# Side-chain choices in an antibody Fv against a UPF0033 protein

The target is a UPF0033 domain-containing protein from Hyphomicrobiales bacteria, possibly one domain of a longer chain.

Target sequence: MASDPDIVDARGQKCPLPVLRMEKRLEALAPGARLVVLATDPIAKVDIPLHCRQNGHAVTFAQEAGVLRFEIVKNAG

The binder is an antibody Fv, numbered sequentially along each chain.

Starting sequences: VH: EVQLVQSGAEVKKPGSSVKVSCKASGGTSSFNIYSWVRQAPGQGLEWMGAILVIRGKANYAQKFQGRVTITADESTSTAYMELSSLRSEDTAVYYCARNDGNTLSFLYWGQGTLVTVSS VL: NFMLTQPHSVSESPGKTVTISCTRSSGDIAIFGAQWYQQRPGSAPTTVIYEGSNRPSGVPDRFSGSIDSSSNSASLTISGLKTEDEADYYCQSFETDYIERIFGGGTKLTVL

Computed backbone of the complex, before any changes:
């Protein structure tokens, strides 16, 4: 499909909306696929990584200029 | 304005368990994180754990892992902390604290619950 | 885990200004933030500063907070000291997961 990672732009949205959109996009991706999620809600620093750990997805994030950029790798399963 | 009201003081024997409640009044269910913080007599504040209510997922400080259980009931706006295998050094005031959904920081504190562990 | 170091006690006269420091041993305090709690004798803590410099509603503007990245520290400044400000003050910062909260040892402020 695309050589660039898929991006879910959830900036300005309050939790749980970023996680819900992340999961919808992940459902369409193959195991091991990469996804980027952008968020600005401070609660996402907890919500997104917690969801990823509960579902076996790898996640890291960094924050720059008030924007959280999550890099996610979908689990095998 | 949100108020956190905790259950009353308890006297417990070593080896038993205690369950402290923390009821939020005036607020609606939202993306809230309840934390439990304790303070032994003459000592500082010590974080025990927290629950992200919408996910039902609790996280615990390593010191308490295996002895503490934190839960929440959204229908009653109440969080609970249960500490098992009590020892005398668990004598402390136990506080709940919560954010307001716009920050991760505690903005509301309960009044505290004294738990005394003695034979 | 990291440590937050506060002075054990400070004292100052009514009407004067006091600053309480809080130094984080590792990890950037500007990234992980700093909160300040006031605890009067016999009472529950209350939040006086969050996210470095913000005051919750109802906290007087004579309470202010700041971050100094070069020393990796936070400061709570209380101007126009009143006797009611006599309390223990705790700083707090987040672990990397933004869930675990680490408290400093506390500072006893005496207003003489």
């Amino acid at each position: 499909m695309a050589s660039d990672p898929d991006i879910v732009d959830a900036r300005g949205q309050k939790c749980p909306l970023p996680v819900l959109r992340m999961e919808k996009r992940l459902e369409a991706l193959a195991p091991g696929a990469r996804l980027v999620v952008l968020a600005t809600d401070p609660i996402a620093k907890v919500d997104i990584p917690l969801h990823c750990r509960q579902n076996g997805h790898a996640v890291t994030f960094a924050q720059e200029a008030g924007v959280l950029r999550f890099e996610i790798v979908k689990n095998a399963g | 304005e949100v108020q956190l009201v905790q259950s009353g003081a308890e006297v417990k024997k070593p080896g038993s368990s205690v369950k402290v409640s923390c009821k939020a009044s005036g607020g609606t269910s939202s993306f809230n994180i309840y934390s439990w913080v304790r303070q032994a007599p003459g000592q500082g504040l010590e974080w025990m754990g927290a629950i992200l209510v919408i996910r039902g997922k609790a996280n615990y400080a390593q010191k308490f892992q295996g002895r503490v259980t934190i839960t929440a009931d959204e229908s009653t706006s109440t969080a609970y902390m249960e500490l098992s295998s009590l020892r005398s050094e668990d004598t402390a005031v136990y506080y709940c604290a919560r954010n307001d959904g716009n920050t991760l920081s505690f903005l509301y504190w309960g009044q505290g619950t004294l738990v005394t562990v003695s034979s | 885990n990291f440590m937050l170091t506060q002075p054990h006690s400070v004292s100052e006269s009514p009407g004067k200004t006091v600053t309480i420091s809080c130094t984080r041993s590792s990890g950037d305090i500007a990234i992980f933030g700093a909160q300040w709690y006031q605890q009067r004798p016999g009472s529950a803590p209350t939040t006086v500063i969050y996210e470095g410099s913000n005051r919750p509603s109802g906290v007087p503007d004579r309470f202010s907070g700041s971050i100094d990245s070069s020393s990796n520290s936070a400061s709570l400044t209380i101007s126009g000291l009143k006797t009611e400000d006599e309390a223990d003050y705790y700083c707090q910062s987040f672990e990397t997961d933004y869930i675990e909260r680490i408290f400093g040892g506390g500072t006893k402020l005496t207003v003489l």

The target site centers on a helical stretch from Pro42 to Gln54, where nonpolar Ile43, Val46 and Leu50 mix with charged Lys45, Asp47 and Arg53. It also includes loop residues Cys15 and Pro16, helical Val19, and strand residues Phe61 and Gln63. Throughout, binder residues are marked VH or VL, and unmarked residues belong to the target.

Each mutant is compared with the parent sequence, meaning the best design so far. All structures and outcomes come from computation, not from an assay.

## 1. VL Arg101 to Trp

The binder is altered by VL Arg101 to Trp, in CDR-L3, and its predicted grip on the target tightens. Arginine has no stable contact, whereas tryptophan packs against Val46, suggesting that this nonpolar spot rewards an aromatic cover. Elsewhere, VH Lys57 reaches Gln54, VH Asn59 hydrogen-bonds to Arg53, and VL Ile31 gains a backbone hydrogen bond with Lys45, while VL Tyr98 leaves Lys45. This mutant becomes the parent sequence.

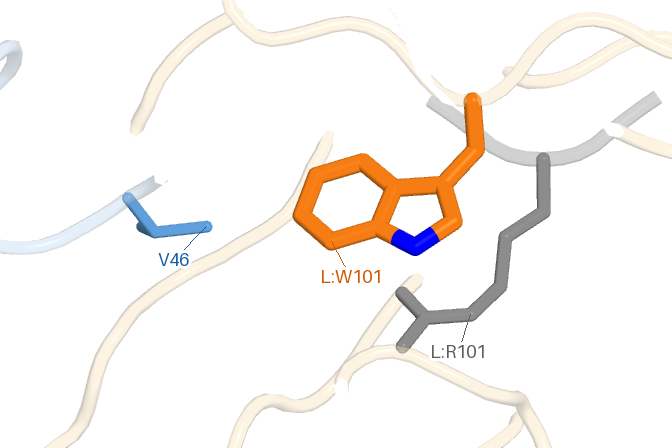
VL Arg101 to Trp beside Val46, with the old side chain in gray, the new one in orange and the target in blue. Dashes in these pictures mark polar contacts in a single prediction; the description keeps to bonds found in a majority of the models.

## 2. VL Ile31 to Leu

With VL Ile31 to Leu, in CDR-L1, predicted binding stays about level. Both isomers make the backbone hydrogen bond with Lys45 and lie against Phe61 and Gln63. Leucine adds Ala62, but VL Ile99 loses Val46. Either aliphatic shape seems to suit the strand, and the parent sequence is retained.

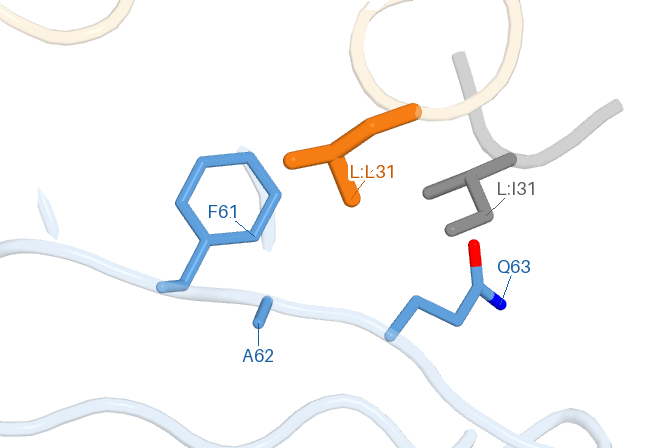
VL Ile31 to Leu with target Phe61, Ala62 and Gln63.

## 3. VH Asn99 to Ser

The mutant VH Asn99 to Ser, in CDR-H3, is predicted to roughly preserve affinity. Asparagine only grazes Ile43, and the shorter serine has no lasting contact, so there is probably little to lose. VH Lys57 gains a hydrogen bond to Gln54 as VH Phe31 leaves Pro16. The mutation is not kept.

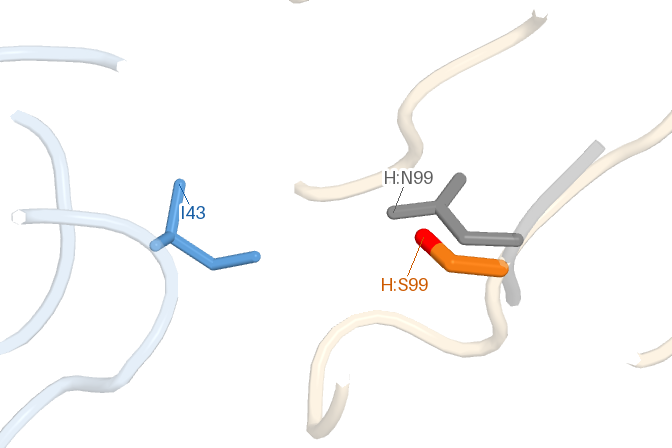
VH Asn99 to Ser near target Ile43.

## 4. VH Gly101 to Leu and VL Tyr98 to Glu

Under VH Gly101 to Leu in CDR-H3 and VL Tyr98 to Glu in CDR-L3, computed affinity hardly moves. Leucine, like glycine, merely brushes Ile43. Glutamate turns tyrosine's marginal contact with Arg53 into a salt bridge, while VH Arg55 gains Leu50 and VL Thr96 gains Lys45. The cost of stripping water from the charges may offset the bridge, although the paired mutations cannot be judged separately. Neither is carried forward.

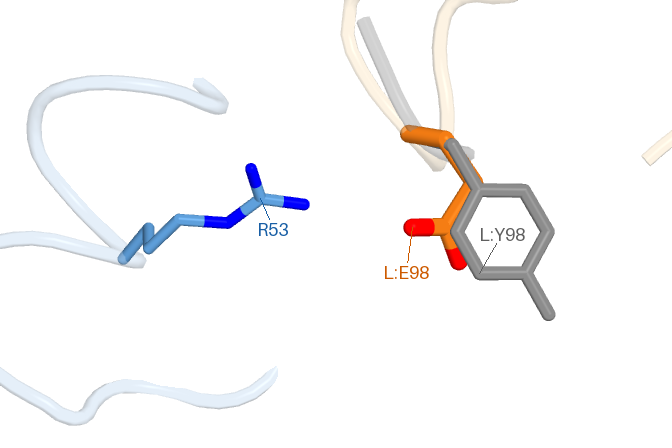
VL Tyr98 to Glu with target Arg53.

## 5. VH Arg55 to Lys

Changing VH Arg55 to Lys, in CDR-H2, loosens the modelled grip. Lysine preserves the salt bridge with Asp47 but gives up packing against Val19. Positive charge alone thus appears insufficient: arginine's longer reach and flat guanidinium group may let it serve both partners. The parent sequence keeps arginine.

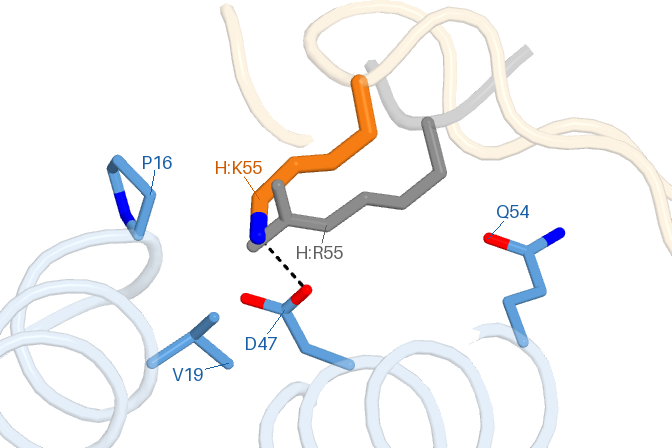
VH Arg55 to Lys among target Pro16, Val19, Asp47 and Gln54.

## 6. VH Asn102 to Gly and VL Asp97 to Ser

With VH Asn102 to Gly in CDR-H3 and VL Asp97 to Ser in CDR-L3, predicted binding goes up. Asparagine skims Lys14, Pro42 and Ile43, and glycine skims only Pro42. Aspartate and serine both sit at the edge of Arg53. These faint contacts do not explain the gain. Glycine might ease the loop's conformation, but neither mutation can be credited alone. Both enter the parent sequence.

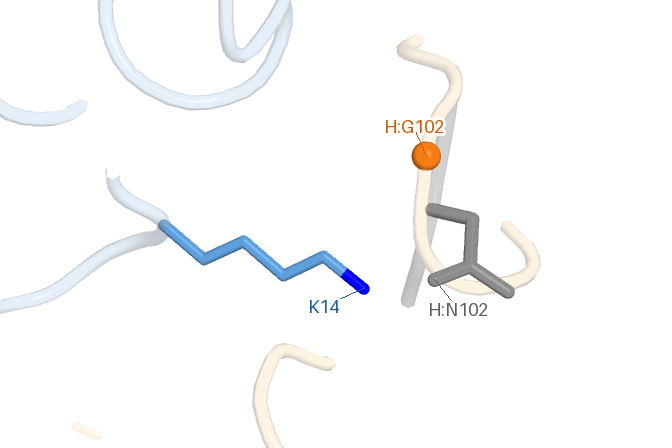
VH Asn102 to Gly near target Lys14.

## 7. VH Phe31 to Tyr

The mutant VH Phe31 to Tyr, in CDR-H1, is expected to leave affinity much the same. Both rings rest on Cys15 and Pro16. Tyrosine adds a hydrogen bond to the Cys15 backbone, and VL Tyr98 gains a backbone hydrogen bond with Arg53. Such bonds may simply replace those made with water. The parent sequence stands.

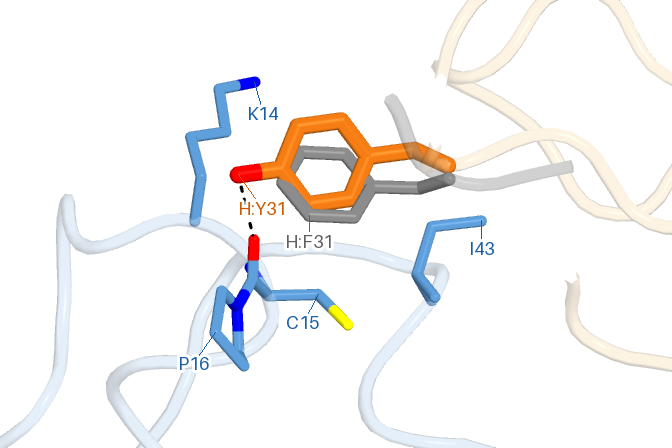
VH Phe31 to Tyr with target Lys14, Cys15, Pro16 and Ile43.

## 8. VH Asn59 to Leu and VL Ile99 to Gln

Under VH Asn59 to Leu in CDR-H2 and VL Ile99 to Gln in CDR-L3, predicted affinity scarcely shifts. Leucine packs against Leu50 in place of asparagine's hydrogen bond to Arg53. Glutamine retains isoleucine's contact with Leu50 but not those with Val46 and Pro49.

VH Ile33 and VL Phe94 also lose Val46, and VL Thr96 loses Phe61, while VL Tyr98 settles onto Lys45 and Phe61. Gains and losses may cancel, though the contacts alone would not suggest so even a result. Neither mutation is kept.

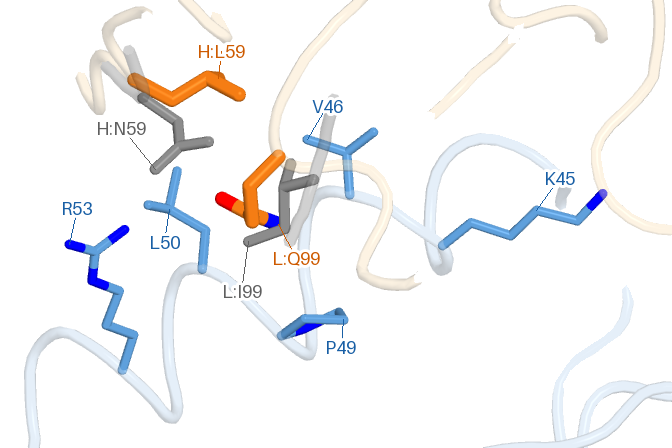
VL Ile99 to Gln and VH Asn59 to Leu along target Lys45, Val46, Pro49, Leu50 and Arg53.

## 9. VL Phe94 to Trp

The binder is altered by VL Phe94 to Trp, in CDR-L3, and its predicted grip loosens greatly. Phenylalanine lies against Lys45 and Val46, whereas tryptophan finds no stable contact, probably because its larger ring fits the space poorly. VL Tyr98 picks up Lys45 and Phe61, and VL Thr96 loses Phe61. The parent sequence is unchanged.

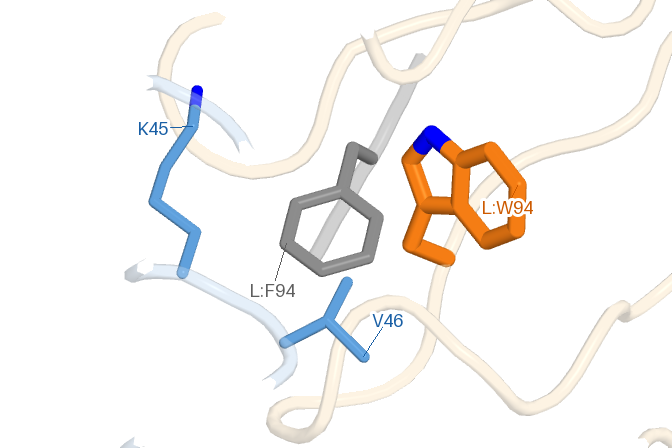
VL Phe94 to Trp beside target Lys45 and Val46.

## 10. VH Arg55 to Lys

When VH Arg55 to Lys is made in the current parent sequence, computed binding goes down. The salt bridge with Asp47 survives, but arginine's packing against Val19 and Asp47 disappears. Agreement with mutant 5 strengthens the inference that shape matters here alongside charge. Arginine stays.

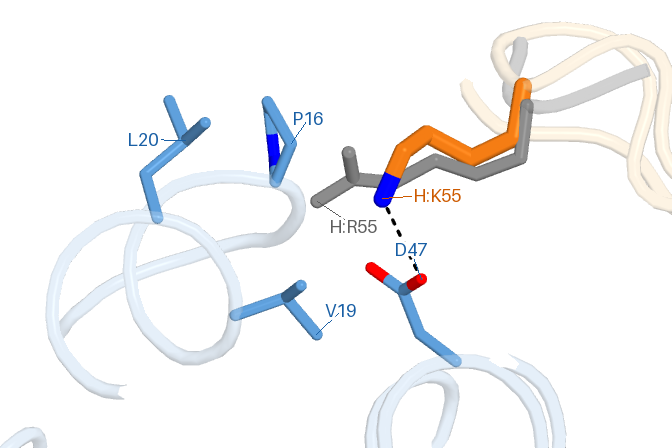
VH Arg55 to Lys among target Pro16, Val19, Leu20 and Asp47.

## 11. VH Leu52 to Asp and VH Ile54 to Pro

The mutant combining VH Leu52 to Asp and VH Ile54 to Pro, both in CDR-H2, is predicted to lower affinity sharply. In the parent sequence, leucine meets Ile43 and Asp47, and isoleucine covers Pro16. The mutant cannot be placed reliably on the target, so its contacts are unknown. Aspartate may repel Asp47, and proline may distort the loop; either or both could be responsible. The pair is discarded.

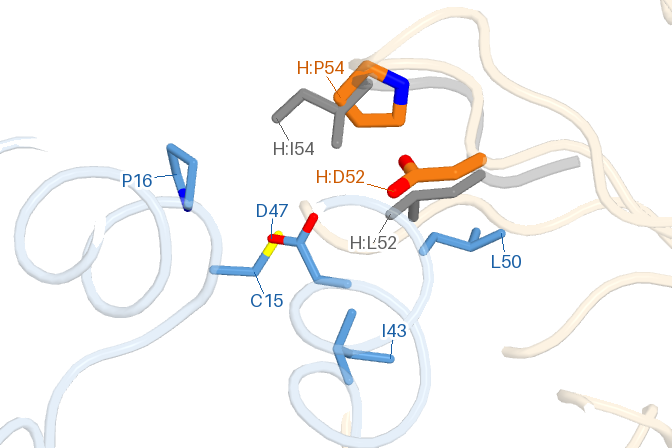
VH Leu52 to Asp and VH Ile54 to Pro, overlaid on the parent's pose, with target Cys15, Pro16, Ile43, Asp47 and Leu50.

## 12. VH Ile33 to Val and VH Leu104 to Tyr

Under VH Ile33 to Val in CDR-H1 and VH Leu104 to Tyr in CDR-H3, modelled affinity moves steeply downward. Valine loses isoleucine's contact with Val46. Leucine spans Pro42, Ile43, Lys45 and Val46, but tyrosine retains only the last two. VL Ile99 also leaves Val46, although VL Thr96 gains Pro49. Poorer packing on the helix is a plausible cause, with each mutation's share unresolved. Neither is retained.

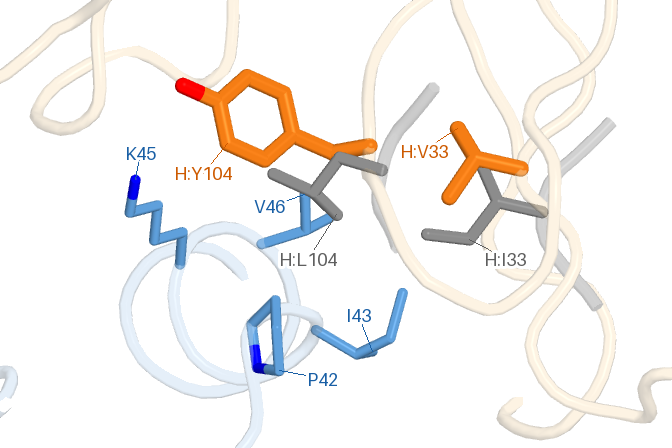
VH Leu104 to Tyr and VH Ile33 to Val with target Pro42, Ile43, Lys45 and Val46.

## 13. VL Phe94 to Ser

Changing VL Phe94 to Ser greatly loosens the computed grip. Serine holds neither Lys45 nor Val46, and the Fv shifts on the target. VH Phe31 gains Ile43 and VL Glu100 forms a salt bridge with Arg53, but VH Arg55 loses Val19 and VL Trp101 loses Val46. Together with mutant 9, this suggests a need for a nonpolar group of phenylalanine's size. The parent sequence keeps it.

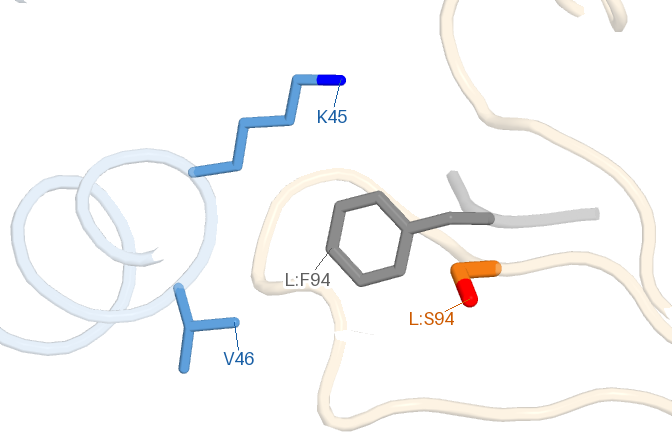
VL Phe94 to Ser beside target Lys45 and Val46.

## 14. VH Phe31 to Ser

With VH Phe31 to Ser, predicted binding goes up. The ring's packing against Cys15 and Pro16 gives way to glancing contact with Cys15 and Ile43. However, VH Ile33 now reaches Ile43, VH Leu52 reaches Cys15, and VL Tyr98 makes a backbone hydrogen bond with Arg53. Since phenylalanine and tyrosine fare alike, removing aromatic bulk may be what lets the neighbors settle closer. This mutant becomes the parent sequence.

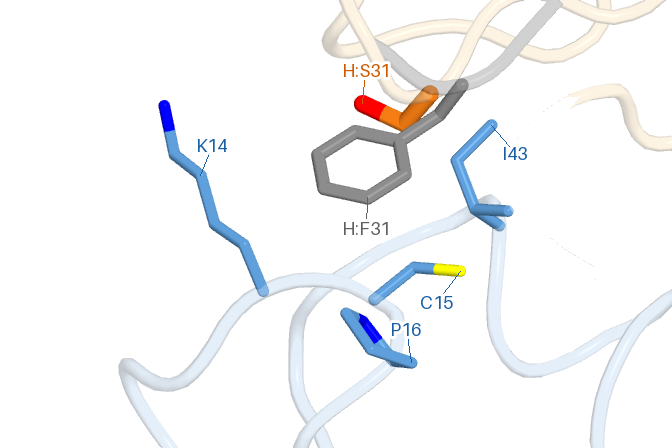
VH Phe31 to Ser with target Lys14, Cys15, Pro16 and Ile43.

## 15. VH Leu104 to Ile

The mutant VH Leu104 to Ile is computed to be roughly affinity-preserving. Isoleucine keeps Ile43, Lys45 and Val46 but releases Pro42. VH Ser31 gains Ile43 as VH Ile33 loses it, VH Leu52 leaves Cys15, and VL Ile99 trades Val46 for Arg53. A similarly sized aliphatic residue seems acceptable, but the mutation is not carried forward.

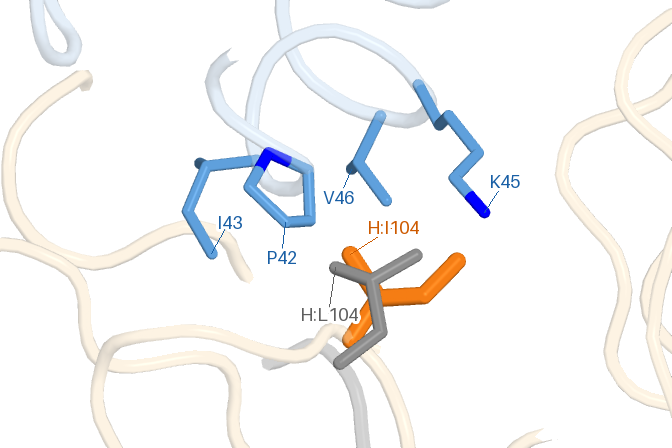
VH Leu104 to Ile with target Pro42, Ile43, Lys45 and Val46.

## The final design and the target's preferences

Mutant 14 ranks highest, with predicted binding far better than that of the start. It carries VL Arg101 to Trp, VL Asp97 to Ser, VH Asn102 to Gly and VH Phe31 to Ser, and its interface is modelled with confidence.

Final sequences: VH: EVQLVQSGAEVKKPGSSVKVSCKASGGTSSSNIYSWVRQAPGQGLEWMGAILVIRGKANYAQKFQGRVTITADESTSTAYMELSSLRSEDTAVYYCARNDGGTLSFLYWGQGTLVTVSS VL: NFMLTQPHSVSESPGKTVTISCTRSSGDIAIFGAQWYQQRPGSAPTTVIYEGSNRPSGVPDRFSGSIDSSSNSASLTISGLKTEDEADYYCQSFETSYIEWIFGGGTKLTVL

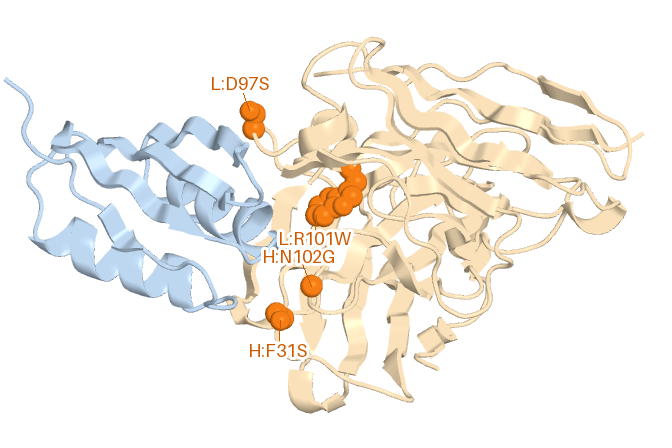
The final complex, with the target in pale blue, the binder in pale orange and side chains that differ from the start as orange spheres.

The predictions favor a closely fitted nonpolar surface around target Val46: phenylalanine at VL 94, tryptophan at VL 101, and leucine or isoleucine at VH 104, accompanied by VH Ile33 and VL Ile99. In CDR-H2, they favor arginine at VH 55, bridging to Asp47 while covering Val19, with nonpolar VH Leu52 and VH Ile54 against Cys15 and Pro16. Farther along the helix, VH Lys57 and VH Asn59 supply hydrogen bonds, while VL Ile31, VL Phe32 and VL Thr96 cover Phe61 on the strand.

Small residues are favored at VH 31 and, as a pair, at VH 102 and VL 97. Added hydrogen bonds or salt bridges do not guarantee a predicted gain. The changes to avoid are lysine at VH 55, tryptophan or serine at VL 94, VH Asp52 combined with VH Pro54, and VH Val33 combined with VH Tyr104.